Q: A phenylalanine stands out from a helix of the acyl carrier protein of Enhygromyxa salina, and a nanobody is designed against the surface around it.

The target sequence is: MHAHQAQTDPVALIEELTNMIAHKLDVRIDEADITPTVPLLEGGLLLDSMILFELITLIEQRYEVVFPSDGLNTENFANLTVLAGHVNGLIAAKAGQGGRG

The starting nanobody, numbered sequentially along its chain, is: QVQLQESGGGLVQAGGSLRLSCAASGNTSRVNLYGWYRQAPGKERELVASISSDGSTRYADSVKGRFTISRDNAKNTVYLQMNSLKPEDTAVYYCAASLLYSEYEIVYNEIFFDYWGQGTQVTVSS

Predicted structure:
Amino acid sequence: MHAHQAQTDPVALIEELTNMIAHKLDVRIDEADITPTVPLLEGGLLLDSMILFELITLIEQRYEVVFPSDGLNTENFANLTVLAGHVNGLIAAKAGQGGRG
Amino acid sequence: QVQLQESGGGLVQAGGSLRLSCAASGNTSRVNLYGWYRQAPGKERELVASISSDGSTRYADSVKGRFTISRDNAKNTVYLQMNSLKPEDTAVYYCAASLLYSEYEIVYNEIFFDYWGQGTQVTVSS
């Protein structure tokens, strides 16, 4: 049996990331202001390096993935839609590598 | 809340030297890491050198032995002394600052630098 996980539903993943930002990070951002396309950094939510580091940590723990160094860039962290797509790619790659006994 | 202003760029012959300065103002007591980045036309921006609040320094392999980063806390200024310049050092050089204090390698990634200067052009002619 080929081991692979069903990819996380993008809408559900965006909702989980929204919950992390609104409720699990030490920020004062209304959940209503966290939309799939709002910039996470400059021009939007303005997450600073400390908050961004915590967010990355939460994502890696929640989904048991690791961001590669070249994946830590402003393009992949532009907004939740882009970030969720990248995280789904990491989840899928992990499932393809680790699912066979 | 932290402003960075670079100066000292310009045109220099290969083998020559320049010193870049980065004057920091605003709430600088929160800055834990300063870095110099450069971006050549058509290339990704890359870390050249960094200096942490404890004085620890780090250099890209391409500049080790030729470039020196330092800071003057009294002036809130970070310097990059560039010696033995080569045409491939031609780029826009940016000063950057991070609030993140960490022992982990990932903190040197560009995404963790909160504040950036406008950049200063360095052109090394052959």

How should I read the outcomes?

A: Structures and binding effects alike are computed, and none has been tested experimentally.

Q: Take the nanobody mutant Ser102→Ala/Asp114→Gly, in the CDR3 loop. What do these residues touch, and what happens?

A: Ser102 grazes the target's Phe53, while Asp114 hydrogen-bonds to the backbone and side chain of the target's Ser49. The predicted effect is strongly negative, with no reliable pose. Glycine cannot make aspartate's side-chain bonds, a plausible cause, though Ala102 may contribute.

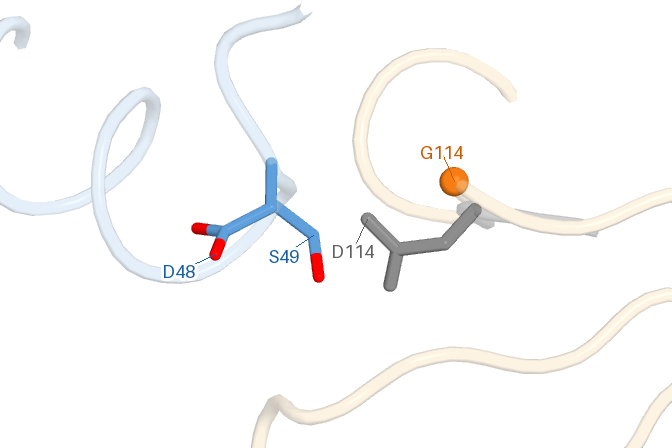
Asp114→Gly beside Asp48 and Ser49, with the old side chain gray, the new one orange and target residues blue. In every panel, a dashed line is a polar contact in that particular model; only those that persist from model to model count as bonds in the text.

Q: What about Ser98→Thr/Phe112→Leu?

A: Ser98 brushes the target's Ser49, and Phe112 rests against its Ser49, Leu52, Phe53 and Ile56. The pair is predicted to be very damaging. No dependable complex emerges; leucine may underfill the ring's largely nonpolar seat.

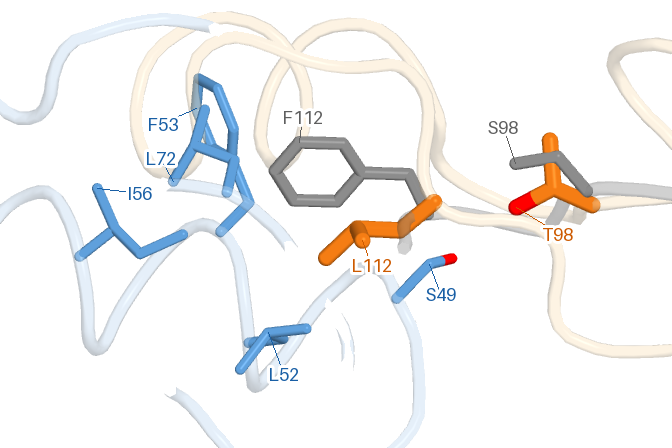
Ser98→Thr/Phe112→Leu, overlaid on the earlier pose, near Ser49, Leu52, Phe53 and Ile56.

Q: And Leu100→Arg/Asn109→Trp?

A: Leu100 lies against the target's Met50 and Phe53, its backbone bonded to Ser49. Asn109 hydrogen-bonds to the target backbone at Ser69 and Leu72. The calculation heavily disfavors this mutant and leaves its placement uncertain. Either charge on a greasy patch or tryptophan's bulk could be responsible.

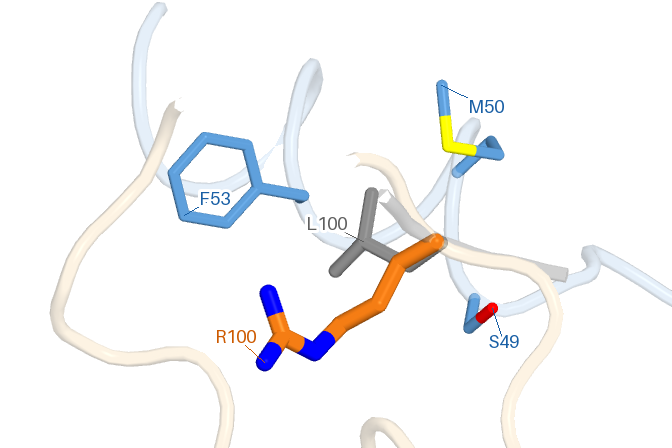
Leu100→Arg with Ser49, Met50 and Phe53.

Q: How does Asn109→Phe/Ile111→Tyr fare?

A: Near Asn109's site, Ile111 nestles among the target's Leu52, Leu72, Asn73 and Phe77. Predicted affinity is far lower, and the binder finds no convincing position. The aromatic rings may crowd this area.

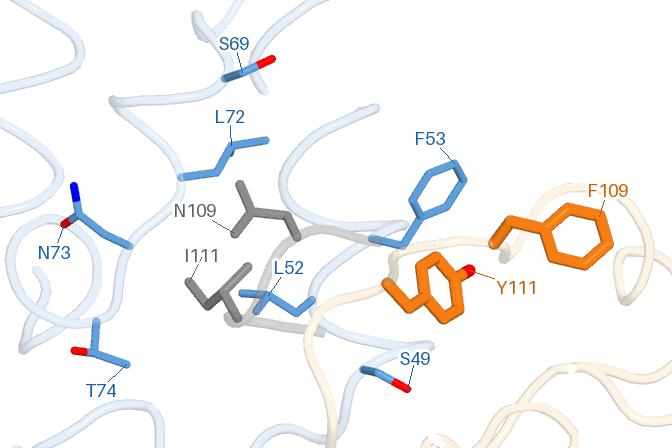
Asn109→Phe/Ile111→Tyr, overlaid on the earlier pose, near Leu52, Ser69, Leu72 and Asn73.

Q: What about Asn109→Leu alone, in place of the amide bonded to the target's Ser69 and Leu72?

A: The predicted effect is positive, making this the running best. Leu109 sits against both residues without the hydrogen bonds. Burying a nonpolar side chain of similar size probably gains more than those bonds did, since polar groups must shed water to pair.

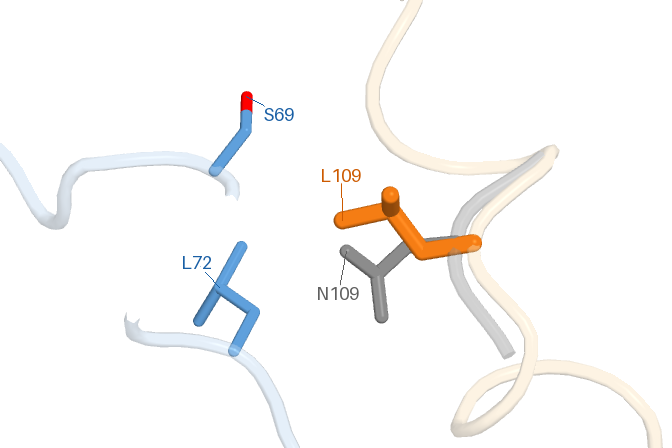
Asn109→Leu beside Ser69 and Leu72.

Q: From there, Leu100→Met/Leu109→Ser?

A: Leu100 now covers the target's Ser49, Met50 and Phe53, and Leu109 its Ser69 and Leu72. The replacements are expected to hurt badly. Met100 keeps those neighbors without the backbone bond, while Ser109 bonds to Ser69's backbone and touches Leu72. The binder's Glu110 reaches Thr74, but Leu99, Tyr104 and Ile111 each lose contact, suggesting a loosened loop.

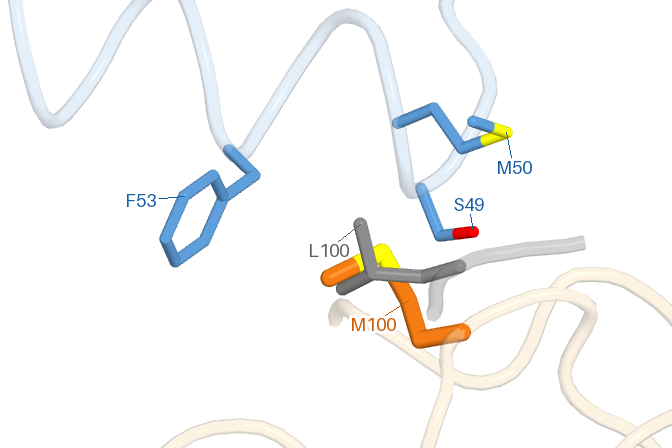
Leu100→Met against Ser49, Met50 and Phe53.

Q: And Leu100→Phe/Asp114→Ser?

A: Both original residues hydrogen-bond to the target's Ser49, Leu100 through its backbone. The predicted effect is severely negative, with no trustworthy pose. Serine may be too short to substitute for aspartate, or the ring may fit poorly.

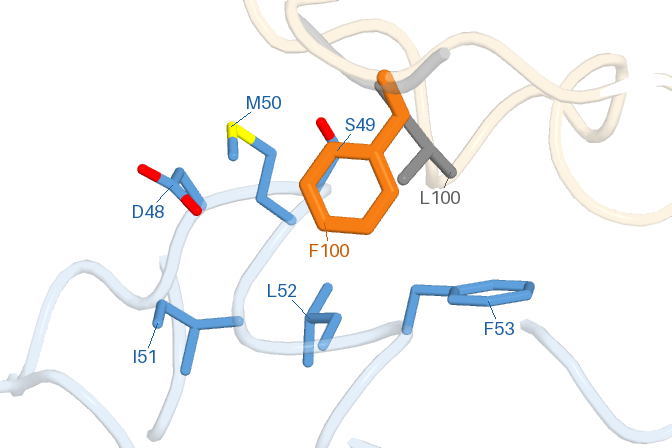
Leu100→Phe, overlaid on the earlier pose, near Ser49, Met50 and Phe53.

Q: What does Leu99→Ile/Tyr104→Arg do?

A: Leu99 touches the target's Asp48 and Met50, and Tyr104 leans on its Phe53. This mutant is favored by the calculation and becomes the running best. Ile99 keeps the same partners, and the binder's Ser102 settles against Phe53. Arg104 retains Phe53 and adds a salt bridge to the target's Glu60. Its long stem and charged tip plausibly suit both, although Ile99 may share the credit.

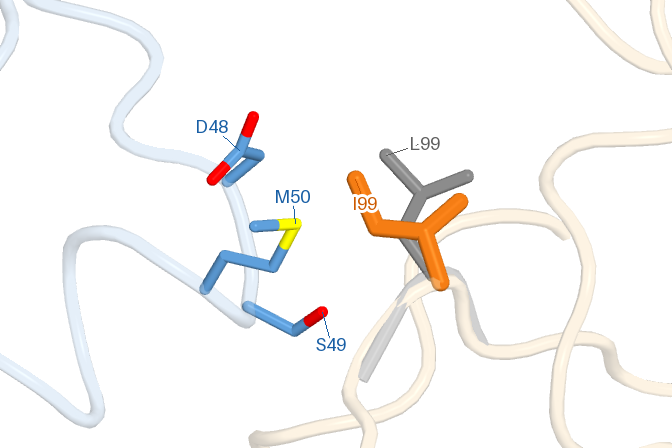
Leu99→Ile beside Asp48, Ser49 and Met50.

Q: How about Asn32→Lys/Val107→Ile?

A: Asn32, in CDR1, has no persistent target contact, and Val107 only skims the target's Phe53. Predicted affinity is higher, so both replacements join the running best. Lys32 remains uninvolved and Ile107 marginal, so the contacts do not explain the gain.

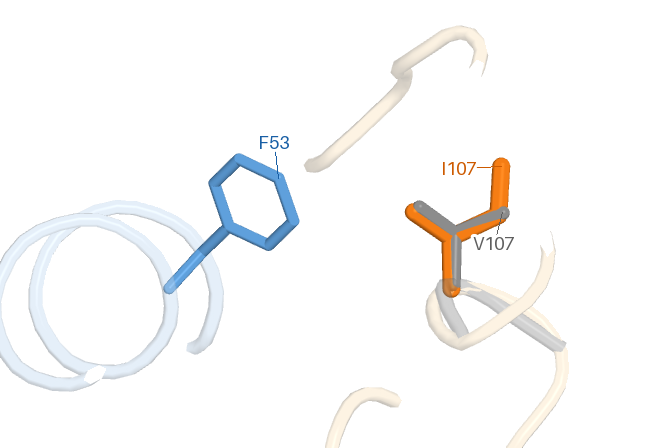
Val107→Ile near Phe53.

Q: What follows from Leu100→Gly?

A: It removes the side chain covering the target's Ser49, Met50 and Phe53, and is expected to hurt. Gly100's backbone and Ser98 hydrogen-bond to Ser49, and Ile107 and Phe112 gain contacts, but Arg104 leaves Phe53 and Ile111 leaves Leu72. The rearrangement apparently cannot make up for leucine's nonpolar surface.

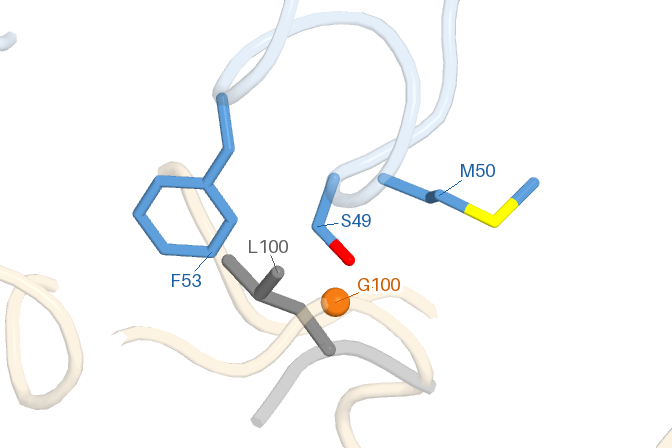
Leu100→Gly with Ser49, Met50 and Phe53.

Q: And Ser98→Asp/Leu100→Phe?

A: Ser98 is just within reach of the target's Ser49, which Leu100 covers along with Met50 and Phe53. The calculation strongly disfavors the pair. Phe100 keeps those partners, and Asp98 and Phe112's backbone bond to Ser49. However, Ile99 loses the target's Asp48 and Met50, and the binder's Asp114 ends up near Asp48. Repulsion and lost packing may outweigh the new bonds.

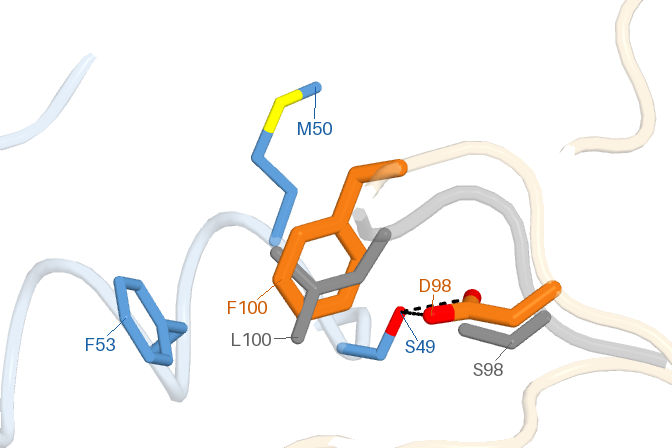
Ser98→Asp/Leu100→Phe near Ser49, Met50 and Phe53.

Q: What about Ile107→Pro, where isoleucine only grazes the target's Phe53?

A: It is predicted to be damaging. Pro107 makes no lasting contact, and although Leu100 regains its backbone bond to the target's Ser49, Ile106 loses Leu72. Proline restricts the backbone and may distort the loop.

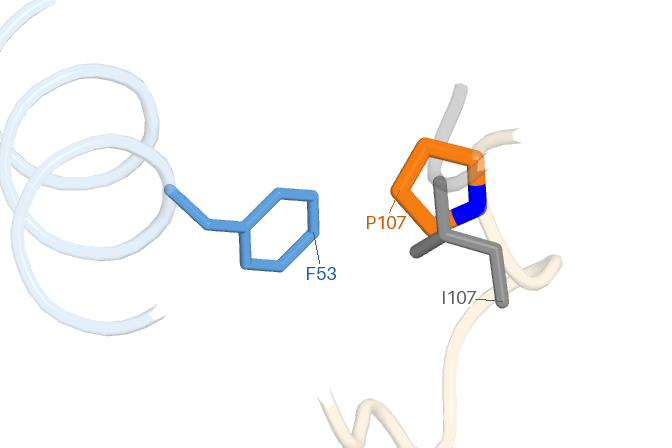
Ile107→Pro near Phe53.

Q: How does Ser98→Asn/Leu109→Thr compare?

A: Ser98 lightly meets the target's Ser49, while Leu109 spans its Ser69 and Leu72. Predicted affinity is much lower. Asn98 has no stable partner, Thr109 reaches only Ser69, and Ile99 loses the target's Asp48. Threonine may be too short and polar to cover Leu72, though its effect is not isolated.

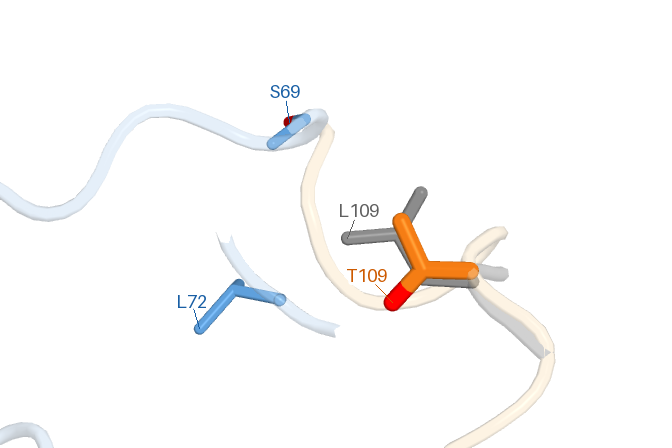
Leu109→Thr beside Ser69 and Leu72.

Q: And Leu109→Lys/Ile111→Val?

A: Leu109 shares the target's Leu72 with Ile111, which by now also meets Leu41, Leu52, Asn73, Thr74 and Phe77. The mutant is expected to hurt greatly, and its pose is unresolved. Lysine brings charge toward a nonpolar surface, and valine may leave a gap.

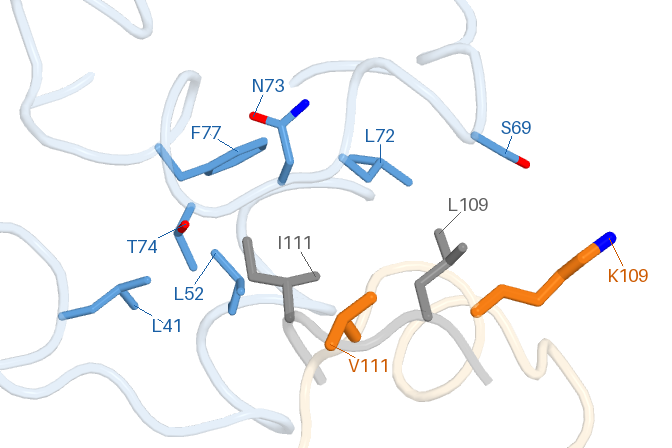
Leu109→Lys/Ile111→Val, overlaid on the earlier pose, near Leu41, Leu52, Ser69, Leu72 and Phe77.

Q: What happens with Leu100→Tyr/Phe112→Val?

A: Both original residues contact the target's Ser49 and Phe53, with Leu100 extending to Met50 and Phe112 to Leu52 and Ile56. The predicted effect is sharply negative, without a credible complex. Enlarging one while shrinking the other probably spoils the fit along this helix.

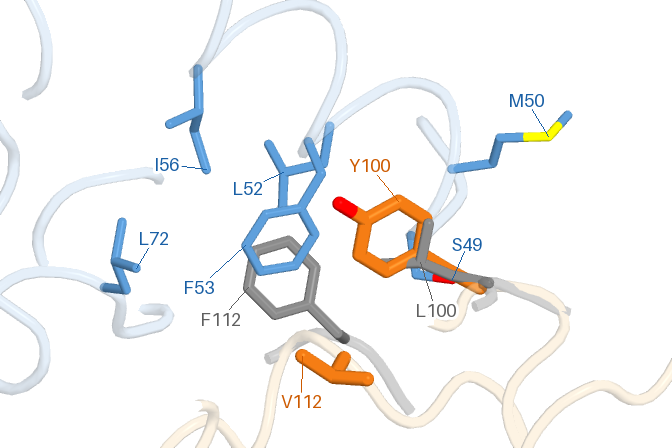
Leu100→Tyr/Phe112→Val near Ser49, Met50, Leu52, Phe53 and Ile56.

Q: And Ser102→Tyr/Ile111→Val?

A: Ser102 rests on the target's Phe53, and Ile111 occupies the pocket around its Leu52, Leu72 and Phe77. This is predicted to be highly damaging, with no well-defined pose. Valine again is a suspect, but tyrosine could also crowd Phe53.

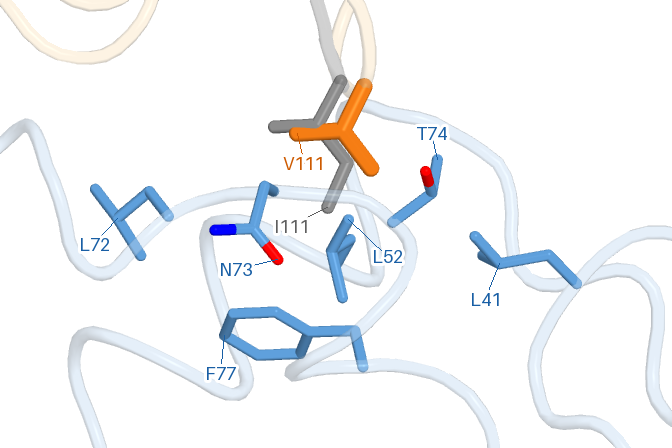
Ile111→Val among Leu41, Leu52, Leu72, Asn73, Thr74 and Phe77.

Q: Which design comes out best overall?

A: The one carrying Asn32→Lys/Leu99→Ile/Tyr104→Arg/Val107→Ile/Asn109→Leu. Its predicted affinity is far higher than the starting design's, and its interface is modeled with confidence.

Its sequence is: QVQLQESGGGLVQAGGSLRLSCAASGNTSRVKLYGWYRQAPGKERELVASISSDGSTRYADSVKGRFTISRDNAKNTVYLQMNSLKPEDTAVYYCAASILYSEREIIYLEIFFDYWGQGTQVTVSS

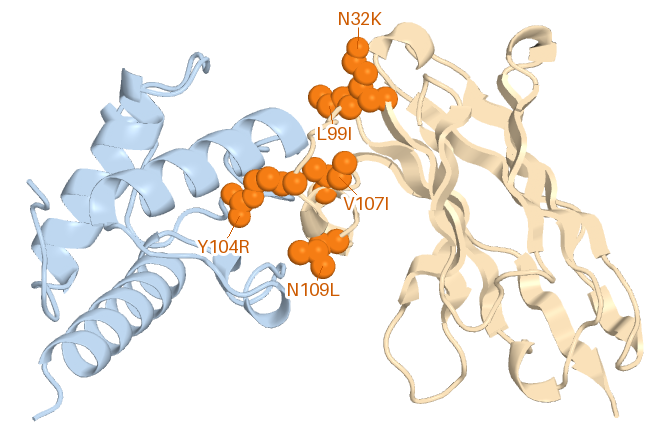
The final complex, with the target pale blue, the binder pale orange and side chains that differ from the start as orange spheres.

Q: What does this target want from a binder?

A: The predictions favor a closely fitted, largely nonpolar CDR3 wrapped around the target's Phe53 and Leu72. On the binder, that means aliphatic side chains at 99 and 100 over Met50, Ile106 between Phe53 and Leu72, Leu109 against Ser69 and Leu72, Ile111 in the pocket lined by Leu52 and Phe77, and aromatic Phe112 along the helix. Small Ser102 sits beside Phe53. Charges belong where they have partners: Asp114 with the target's Ser49, and Arg104 with its Glu60.

The predictions argue against glycine at 100 and proline at 107. Less certainly, because these replacements come in pairs, they discourage shrinking 111 or 112, losing Asp114, putting rings or charges at 100 or 109, and adding acid near the target's Asp48. Extra hydrogen bonds do not appear to repay lost nonpolar packing.